Student: The target is the archaeal alkyl hydroperoxide reductase AhpD: MGSWKQDCWIQVEIMTFEDELDAILAKGKEKAAEDILKAVEGTYGEVPYVFHFMKDRPEILLTKILHINAVLRSSTLDMKTIELIYIAVSAAIRCSHCLKLHIRIASNLGVPDDQIAAAIFLAGNLVNASVLATAARHLDEEAGICRACEMGSEPCEIHREGSRQQ

The starting minibinder is: MTEQEKLDLAAEVARAKTLKFMMENPKDSETPEYKARLKQLVDDFVEALLKAGRNPMAYIPIIALGNLSQ

In silico complex, binder last:
């Protein structure tokens, strides 16, 4: 009968974020930054431009990577879903490099082209809705109309207590 | 345990083995044998992550350990 010490779940319980940080910093921050860039390249197939920009600022690069790690570890979303979200956001904020990178990663994971296109169209759909909603509200405001008030029986967000004409 | 839970546990075991190897061998980090073993442990960890459907970008500091003097 094997020792419970050899049980993998017990070993996991004693490994901490601090242990990971200490391990990567053991040779100093400049070496950590170099090794991090190699790991990013090995994982993505390229080093995104923002990491090249950070290479001479090891504290910024390291804390950026730790933030990315924390965001990705905070969720049970699978890799394909994460990349579809990144594609939609990249399209909406019009970051060409982000969009190209995440489309390539999604394709390499086997995300079908129709799903990649759908993420882009959904981002466009919300951008379009935002343009229309904003423009329509300002147009009605010039005319002294509030369609939310006309449709509801309670004060709308614009005319709720505490709202003041600016 | 579900299949997903088994795969996640295997990845956490591989992570722990990597970190434990470093903790137990702090003064030998420059030898070729140390670097080769650490790279193997990191490669095993990445494989376990991918089998579990987990994003290796979530573990860059650990993966970077396999690139010592690369």
């Amino acid at each position: 009968m094997g020792s419970w010490k050899q049980d993998c779940w017990i070993q996991v319980e004693i490994m901490t974020f601090e242990d990971e940080l200490d391990a990567i910093l053991a040779k100093g921050k400049e070496k950590a930054a170099e090794d991090i860039l190699k790991a990013v390249e090995g994982t993505y197939g390229e080093v995104p431009y923002v990491f090249h920009f950070m290479k001479d600022r090891p504290e910024i690069l390291l804390t950026k990577i730790l933030h990315i790690n924390a965001v990705l570890r905070s969720s049970t979303l699978d890799m394909k879903t994460i990349e579809l979200i990144y594609i939609a956001v990249s399209a909406a904020i019009r970051c060409s490099h982000c969009l190209k990178l995440h489309i390539r990663i999604a394709s390499n994971l086997g995300v079908p082209d129709d799903q990649i296109a759908a993420a882009i169209f959904l981002a466009g759909n919300l951008v379009n809705a935002s343009v229309l909603a904003t423009a329509a509200r300002h147009l009605d405001e010039e005319a002294g109309i509030c369609r939310a008030c006309e449709m509801g029986s309670e004060p709308c967000e614009i005319h709720r207590e505490g709202s003041r004409q600016q | 345990m579900t299949e997903q839970e088994k795969l996640d546990l295997a990845a956490e075991v591989a992570r722990a083995k990597t970190l434990k190897f470093m903790m137990e061998n702090p003064k030998d980090s420059e030898t070729p044998e140390y670097k080769a073993r650490l790279k193997q442990l990191v490669d095993d960890f990445v494989e376990a992550l991918l089998k579990a459907g987990r994003n290796p970008m979530a573990y860059i500091p650990i993966i970077a350990l396999g690139n010592l003097s690369q």

All structures and outcomes here are model predictions, and experiments might show something different.

What happens with Ile60→Ser and Leu68→Ala, in the binder's third helix?

Tutor: This variant scores above the start and becomes the baseline. The start has no reliable placement on the target, so there are no old contacts to compare. Now Ser60 hydrogen-bonds to the target's Asn69, and Ala68 rests against its Asp35. Smaller side chains may suit these polar neighbours better than bulky hydrophobic ones, though neither substitution can be credited alone.

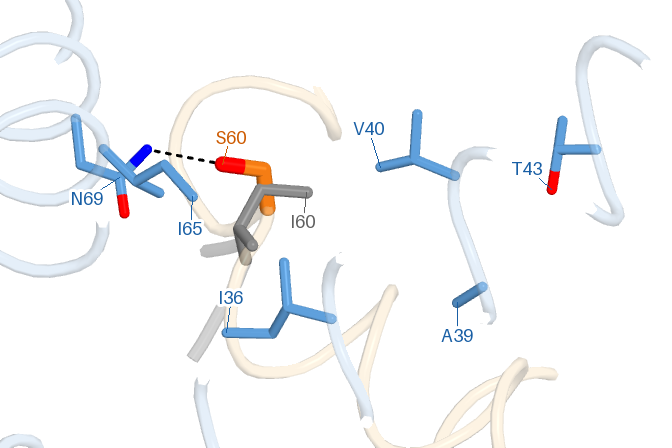
Ile60→Ser, with the old side chain in gray, the new one in orange, and target residues including Ile65 and Asn69 in blue. Only one of the repeated predictions is pictured each time, with dashes for its possible hydrogen bonds; only those that persist from model to model count as bonds in the text.

Student: What about Leu9→Asn in the first helix, with Gly53→Tyr in a loop?

Tutor: The pair scores far below the baseline. Leu9 only grazes the target's Val12, as Gly53 does its Met79, yet the variant has no dependable pose. Such light contacts explain little; the binder's own fold may suffer.

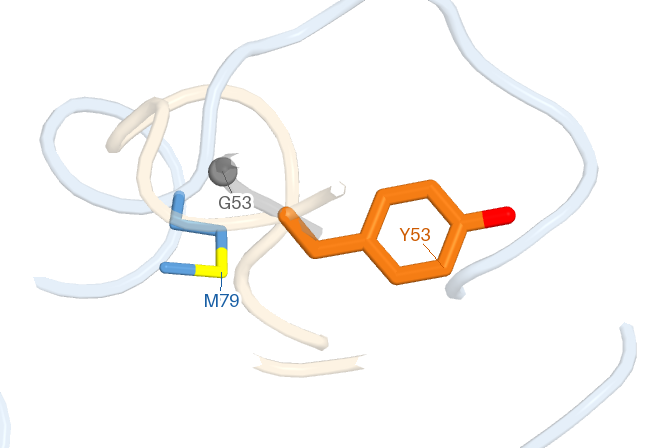
Gly53→Tyr, overlaid on the baseline pose, with target Met79.

Student: And Glu30→Asp, in a loop?

Tutor: It scores about level with the baseline, so Glu30 stays. Glutamate forms a salt bridge with the target's Lys31 but also lies near its like-charged Asp35. The shorter aspartate holds no steady contact, perhaps giving up attraction and repulsion together. Elsewhere, binder Val13 gains contact with target Val12, while binder Ala58 loses a backbone hydrogen bond to target Asn69.

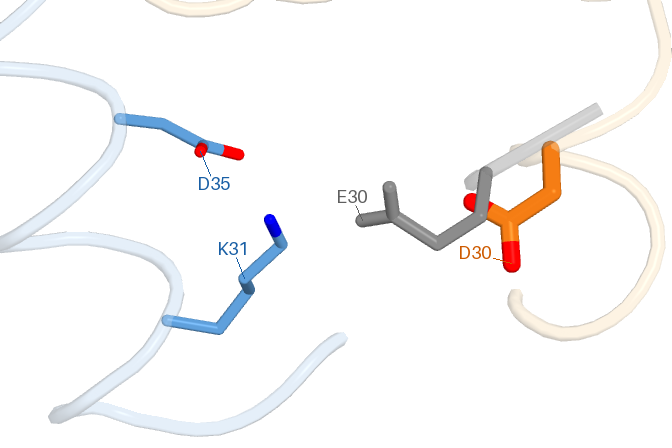
Glu30→Asp with target Lys31 and Asp35.

Student: How does Lys20→Ile fare in the first helix?

Tutor: It scores below the baseline. Lysine pairs with the target's Glu13 and lies against its Met15. Isoleucine cannot form that salt bridge, which may be why the binder's placement becomes uncertain.

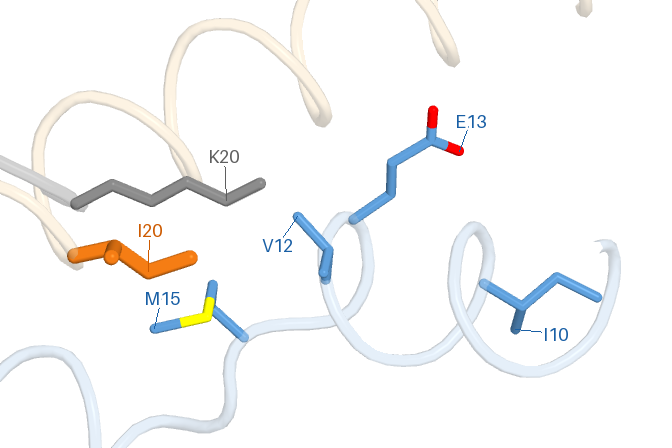
Lys20→Ile with target residues including Glu13 and Met15.

Student: What comes of Gly53→Asn with Pro56→Asp?

Tutor: Together they score far below the baseline, with no clear pose. Gly53 in the loop and Pro56 in the third helix both just brush the target's Met79. Polar groups may be unwelcome beside methionine, or the turn may need the backbone shapes of glycine and proline. The contacts don't settle it.

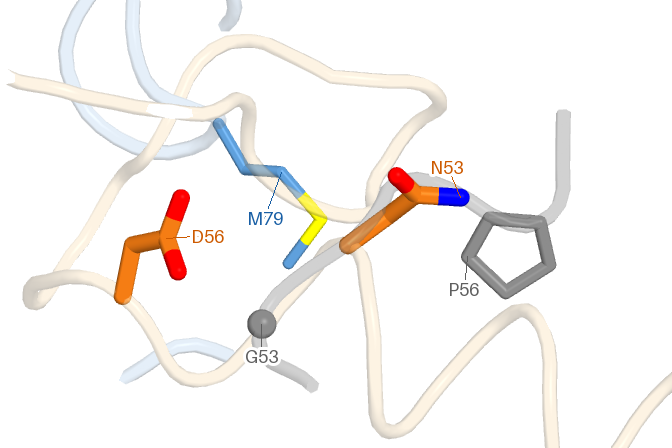
Gly53→Asn and Pro56→Asp, overlaid on the baseline pose, with target Met79.

Student: And Glu30→Val with Ser60→Asn?

Tutor: That variant scores below the baseline and cannot be placed reliably. Valine removes the charge that pairs with the target's Lys31, and asparagine may be too long to copy serine's hydrogen bond to its Asn69. Since Asp30 loses the salt bridge at no clear cost, position 60 is the likelier cause, but it isn't isolated.

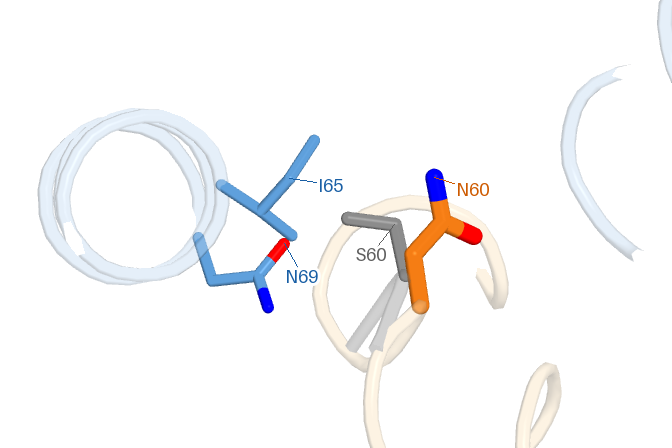
Ser60→Asn with target Ile65 and Asn69.

Student: What do Leu19→Phe and Leu65→Tyr do?

Tutor: They score far below the baseline. In the first helix, Leu19 fits against the target's Met15, Glu20 and Ala23; in the third, Leu65 meets the target's Ile24, Asp35 and Ile36. With aromatic rings at both sites no convincing pose remains, suggesting that at least one is too bulky.

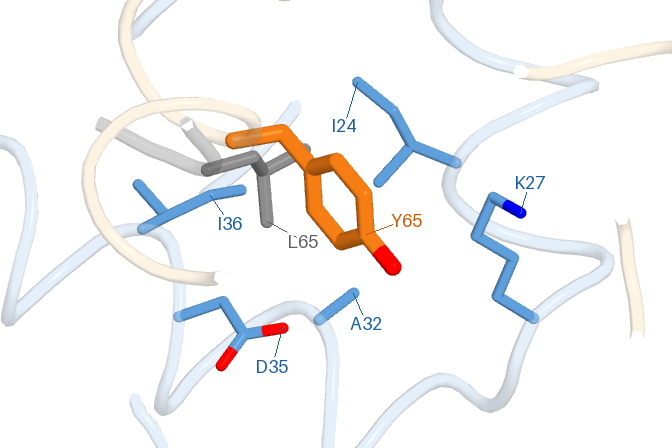
Leu65→Tyr with target residues including Ile24, Asp35 and Ile36.

Student: How about Tyr59→Leu with Leu65→Phe, both in the third helix?

Tutor: This scores far below the baseline too, and the pose is uncertain. Tyr59 lies against the target's Arg73, and leucine lacks the flat ring that suits arginine. Phenylalanine may meanwhile crowd the target's Ile24 and Ile36. Either could be responsible.

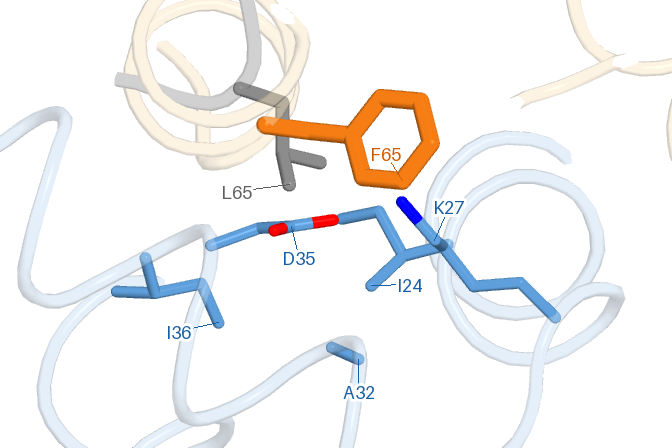
Leu65→Phe with target residues including Ile24, Ala32 and Ile36.

Student: And Ala16→Leu alone, in the first helix?

Tutor: It scores far below the baseline. Alanine sits against the target's Met15, whereas the leucine variant finds no clear placement. Leucine usually suits methionine chemically, so the likely problem is lack of room.

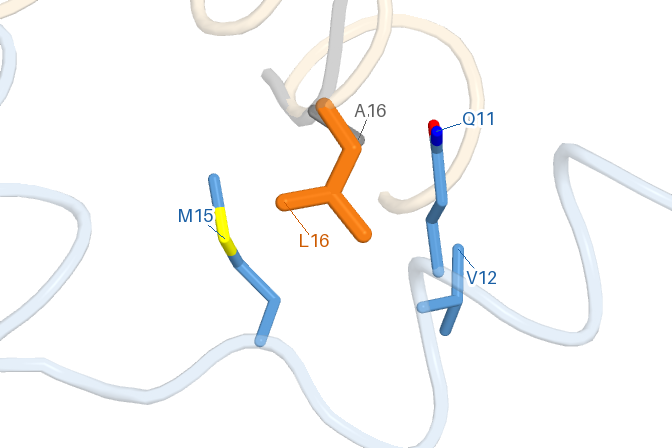
Ala16→Leu with target Gln11, Val12 and Met15.

Student: What about Leu9→Gln with Tyr59→Thr?

Tutor: The combination scores far below the baseline and lacks a trustworthy pose. Glutamine puts a polar group where leucine skims the target's Val12, and threonine offers much less surface than tyrosine to its Arg73. Each position has now changed in two poorer variants, but never alone.

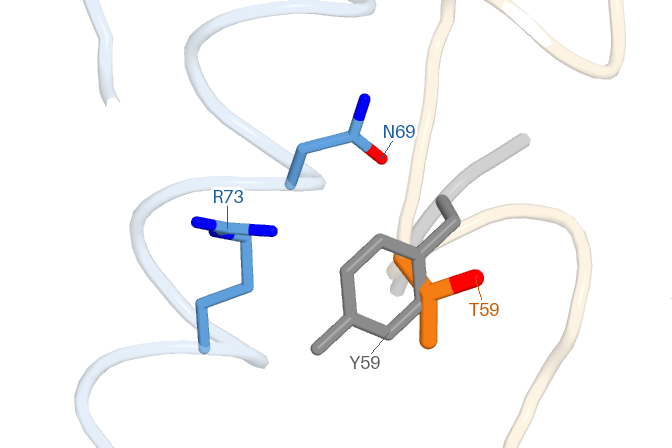
Tyr59→Thr with target Asn69 and Arg73.

Student: How does Ala58→Val do in the third helix?

Tutor: It scores far below the baseline. Ala58 nestles against the target's Leu72 and makes backbone hydrogen bonds with its Asn69 and Arg73. With valine, the placement is no longer clear. Its branched side chain may block that close approach, and it also favors helices less than alanine.

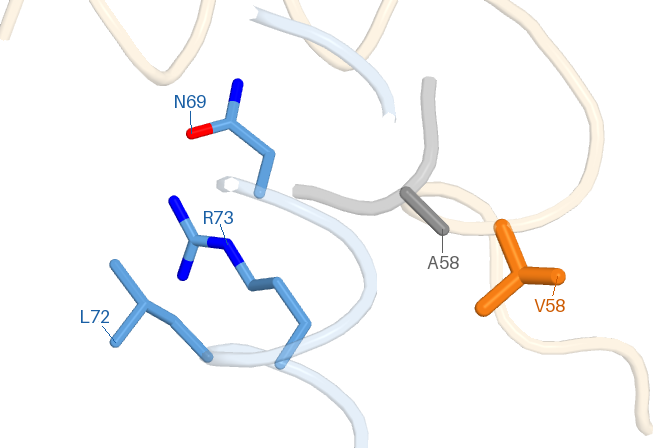
Ala58→Val with target Asn69, Leu72 and Arg73.

Student: And Pro26→Ala, in a loop?

Tutor: This one scores above the baseline and is carried forward. Proline and alanine both touch the target's own Ala26, so the contacts don't explain the gain. Possibly the loop settles more easily without proline's rigid ring.

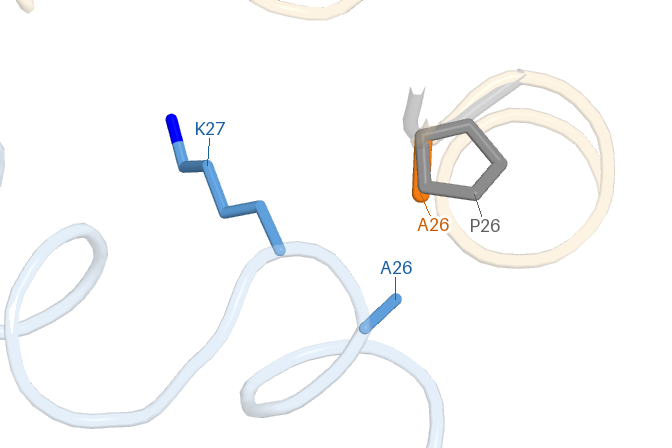
Binder Pro26→Ala with target Ala26 and Lys27.

Student: What follows from Lys20→Arg with Pro61→Ala?

Tutor: The pair scores far above the baseline, and both are kept. Arg20 retains the salt bridge to the target's Glu13, though not lysine's packing against that residue and Met15. In the third helix, Pro61 touches the target's Ile24, Ile65 and Asn69; Ala61 stays against Ile65 and forms a backbone hydrogen bond to Asn69. Binder Ser60 also gains contact with target Ile65. Alanine has the backbone NH that proline lacks, a plausible reason for the gain, but the substitutions' shares can't be separated.

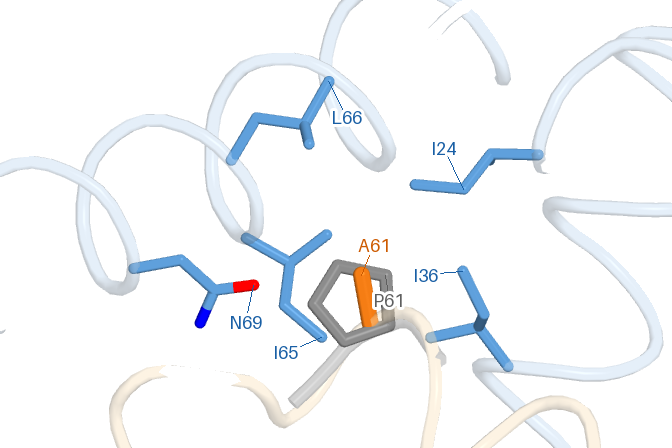
Pro61→Ala with target residues including Ile24, Ile65 and Asn69.

Student: And Arg15→Glu in the first helix, with Ala58→Ser?

Tutor: They score far below the new baseline, leaving no reliable pose. Arg15 hydrogen-bonds to the backbone of the target's Met15 and pairs with its Glu20, despite the like-charged target Arg73 nearby. Glutamate would probably repel Glu20, while serine brings a hydroxyl to where alanine meets the target's hydrophobic Leu72.

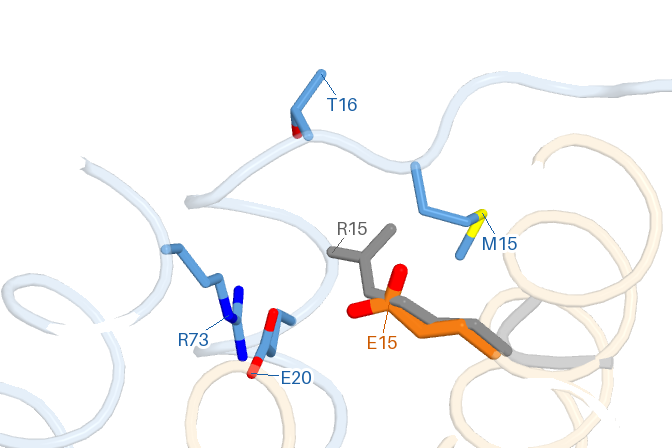
Arg15→Glu, overlaid on the baseline pose, with target Met15, Thr16, Glu20 and Arg73.

Student: What about Met22→Trp in the first helix, with Ala26→Asp?

Tutor: This variant scores far below the baseline, and the binder shifts. Met22 lies against the target's Ala23 and Ile24, whereas tryptophan meets its Ala23 and Ala26. Binder Asp26 loses alanine's contact and holds no other. The binder's Glu12, Val13 and Met23 now reach the target's Val12, Cys8 and Met15, respectively, but binder Leu9 leaves target Val12 and binder Leu19 leaves target Ala23. The large ring, the new charge or both may displace the first helix.

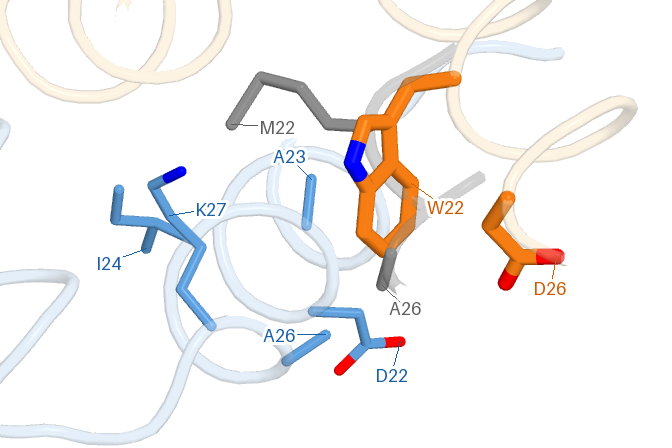
Met22→Trp and Ala26→Asp with target residues including Ala23, Ile24 and Ala26.

Student: And Leu19→Lys with Leu65→Phe?

Tutor: That scores far below the baseline, without a dependable placement. Lysine could in principle pair with the target's Glu20, but it puts a charge where leucine also covers the target's Met15 and Ala23. Phenylalanine may fit poorly in leucine's place among the target's Ile24, Ala32 and Ile36.

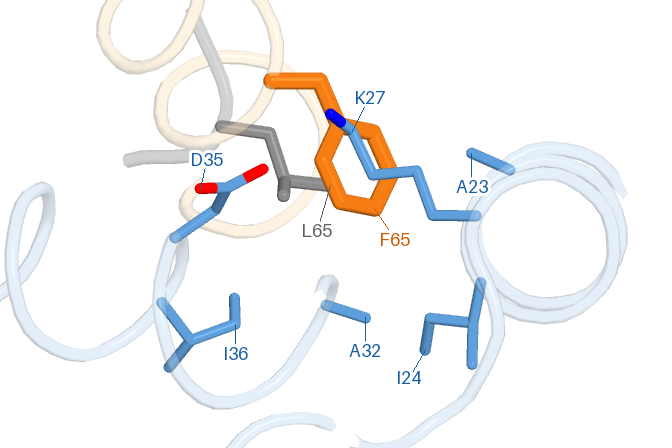
Leu65→Phe with target residues including Ala23, Ile24, Ala32 and Ile36.

Student: Which design is best overall?

Tutor: The one carrying Lys20→Arg, Pro26→Ala, Ile60→Ser, Pro61→Ala and Leu68→Ala. It scores far above the start, and its interface is predicted with confidence. Its sequence is: MTEQEKLDLAAEVARAKTLRFMMENAKDSETPEYKARLKQLVDDFVEALLKAGRNPMAYSAIIALGNASQ

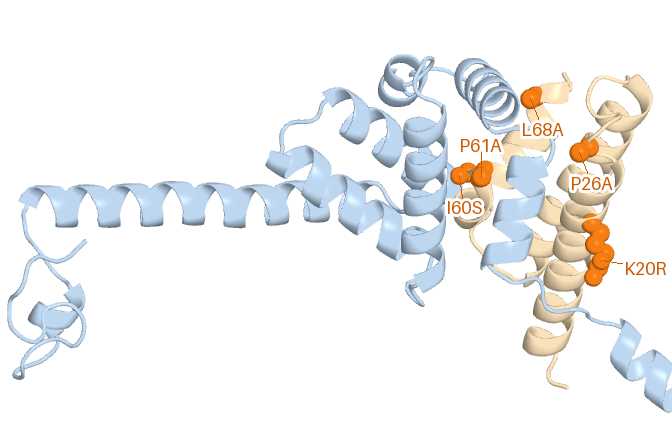
The final complex, with the target in pale blue, the binder in pale orange and side chains that differ from the start as orange spheres.

Student: So what does this target want from a binder?

Tutor: The predictions favor a third helix with small residues at close approaches: Ala58, Ser60 and Ala61 along the target's Ile65, Asn69, Leu72 and Arg73, and Ala68 by its Asp35. Likewise, the first helix does better with Ala16 against target Met15.

Around these, they favor Leu19, Met22 and Leu65 over the target's hydrophobic Met15, Ala23, Ile24 and Ile36, and Tyr59 against its Arg73. Positive side chains at binder positions 15 and 20 meet the target's Glu20 and Glu13, and alanine outscores proline at binder position 26.

The clearest things to avoid are extra bulk at binder positions 16 and 58 and loss of the charge at 20. Aromatic rings at 65, proline at 61, a negative charge at 15 and loss of Tyr59 also look unfavorable, though that evidence comes only from paired substitutions.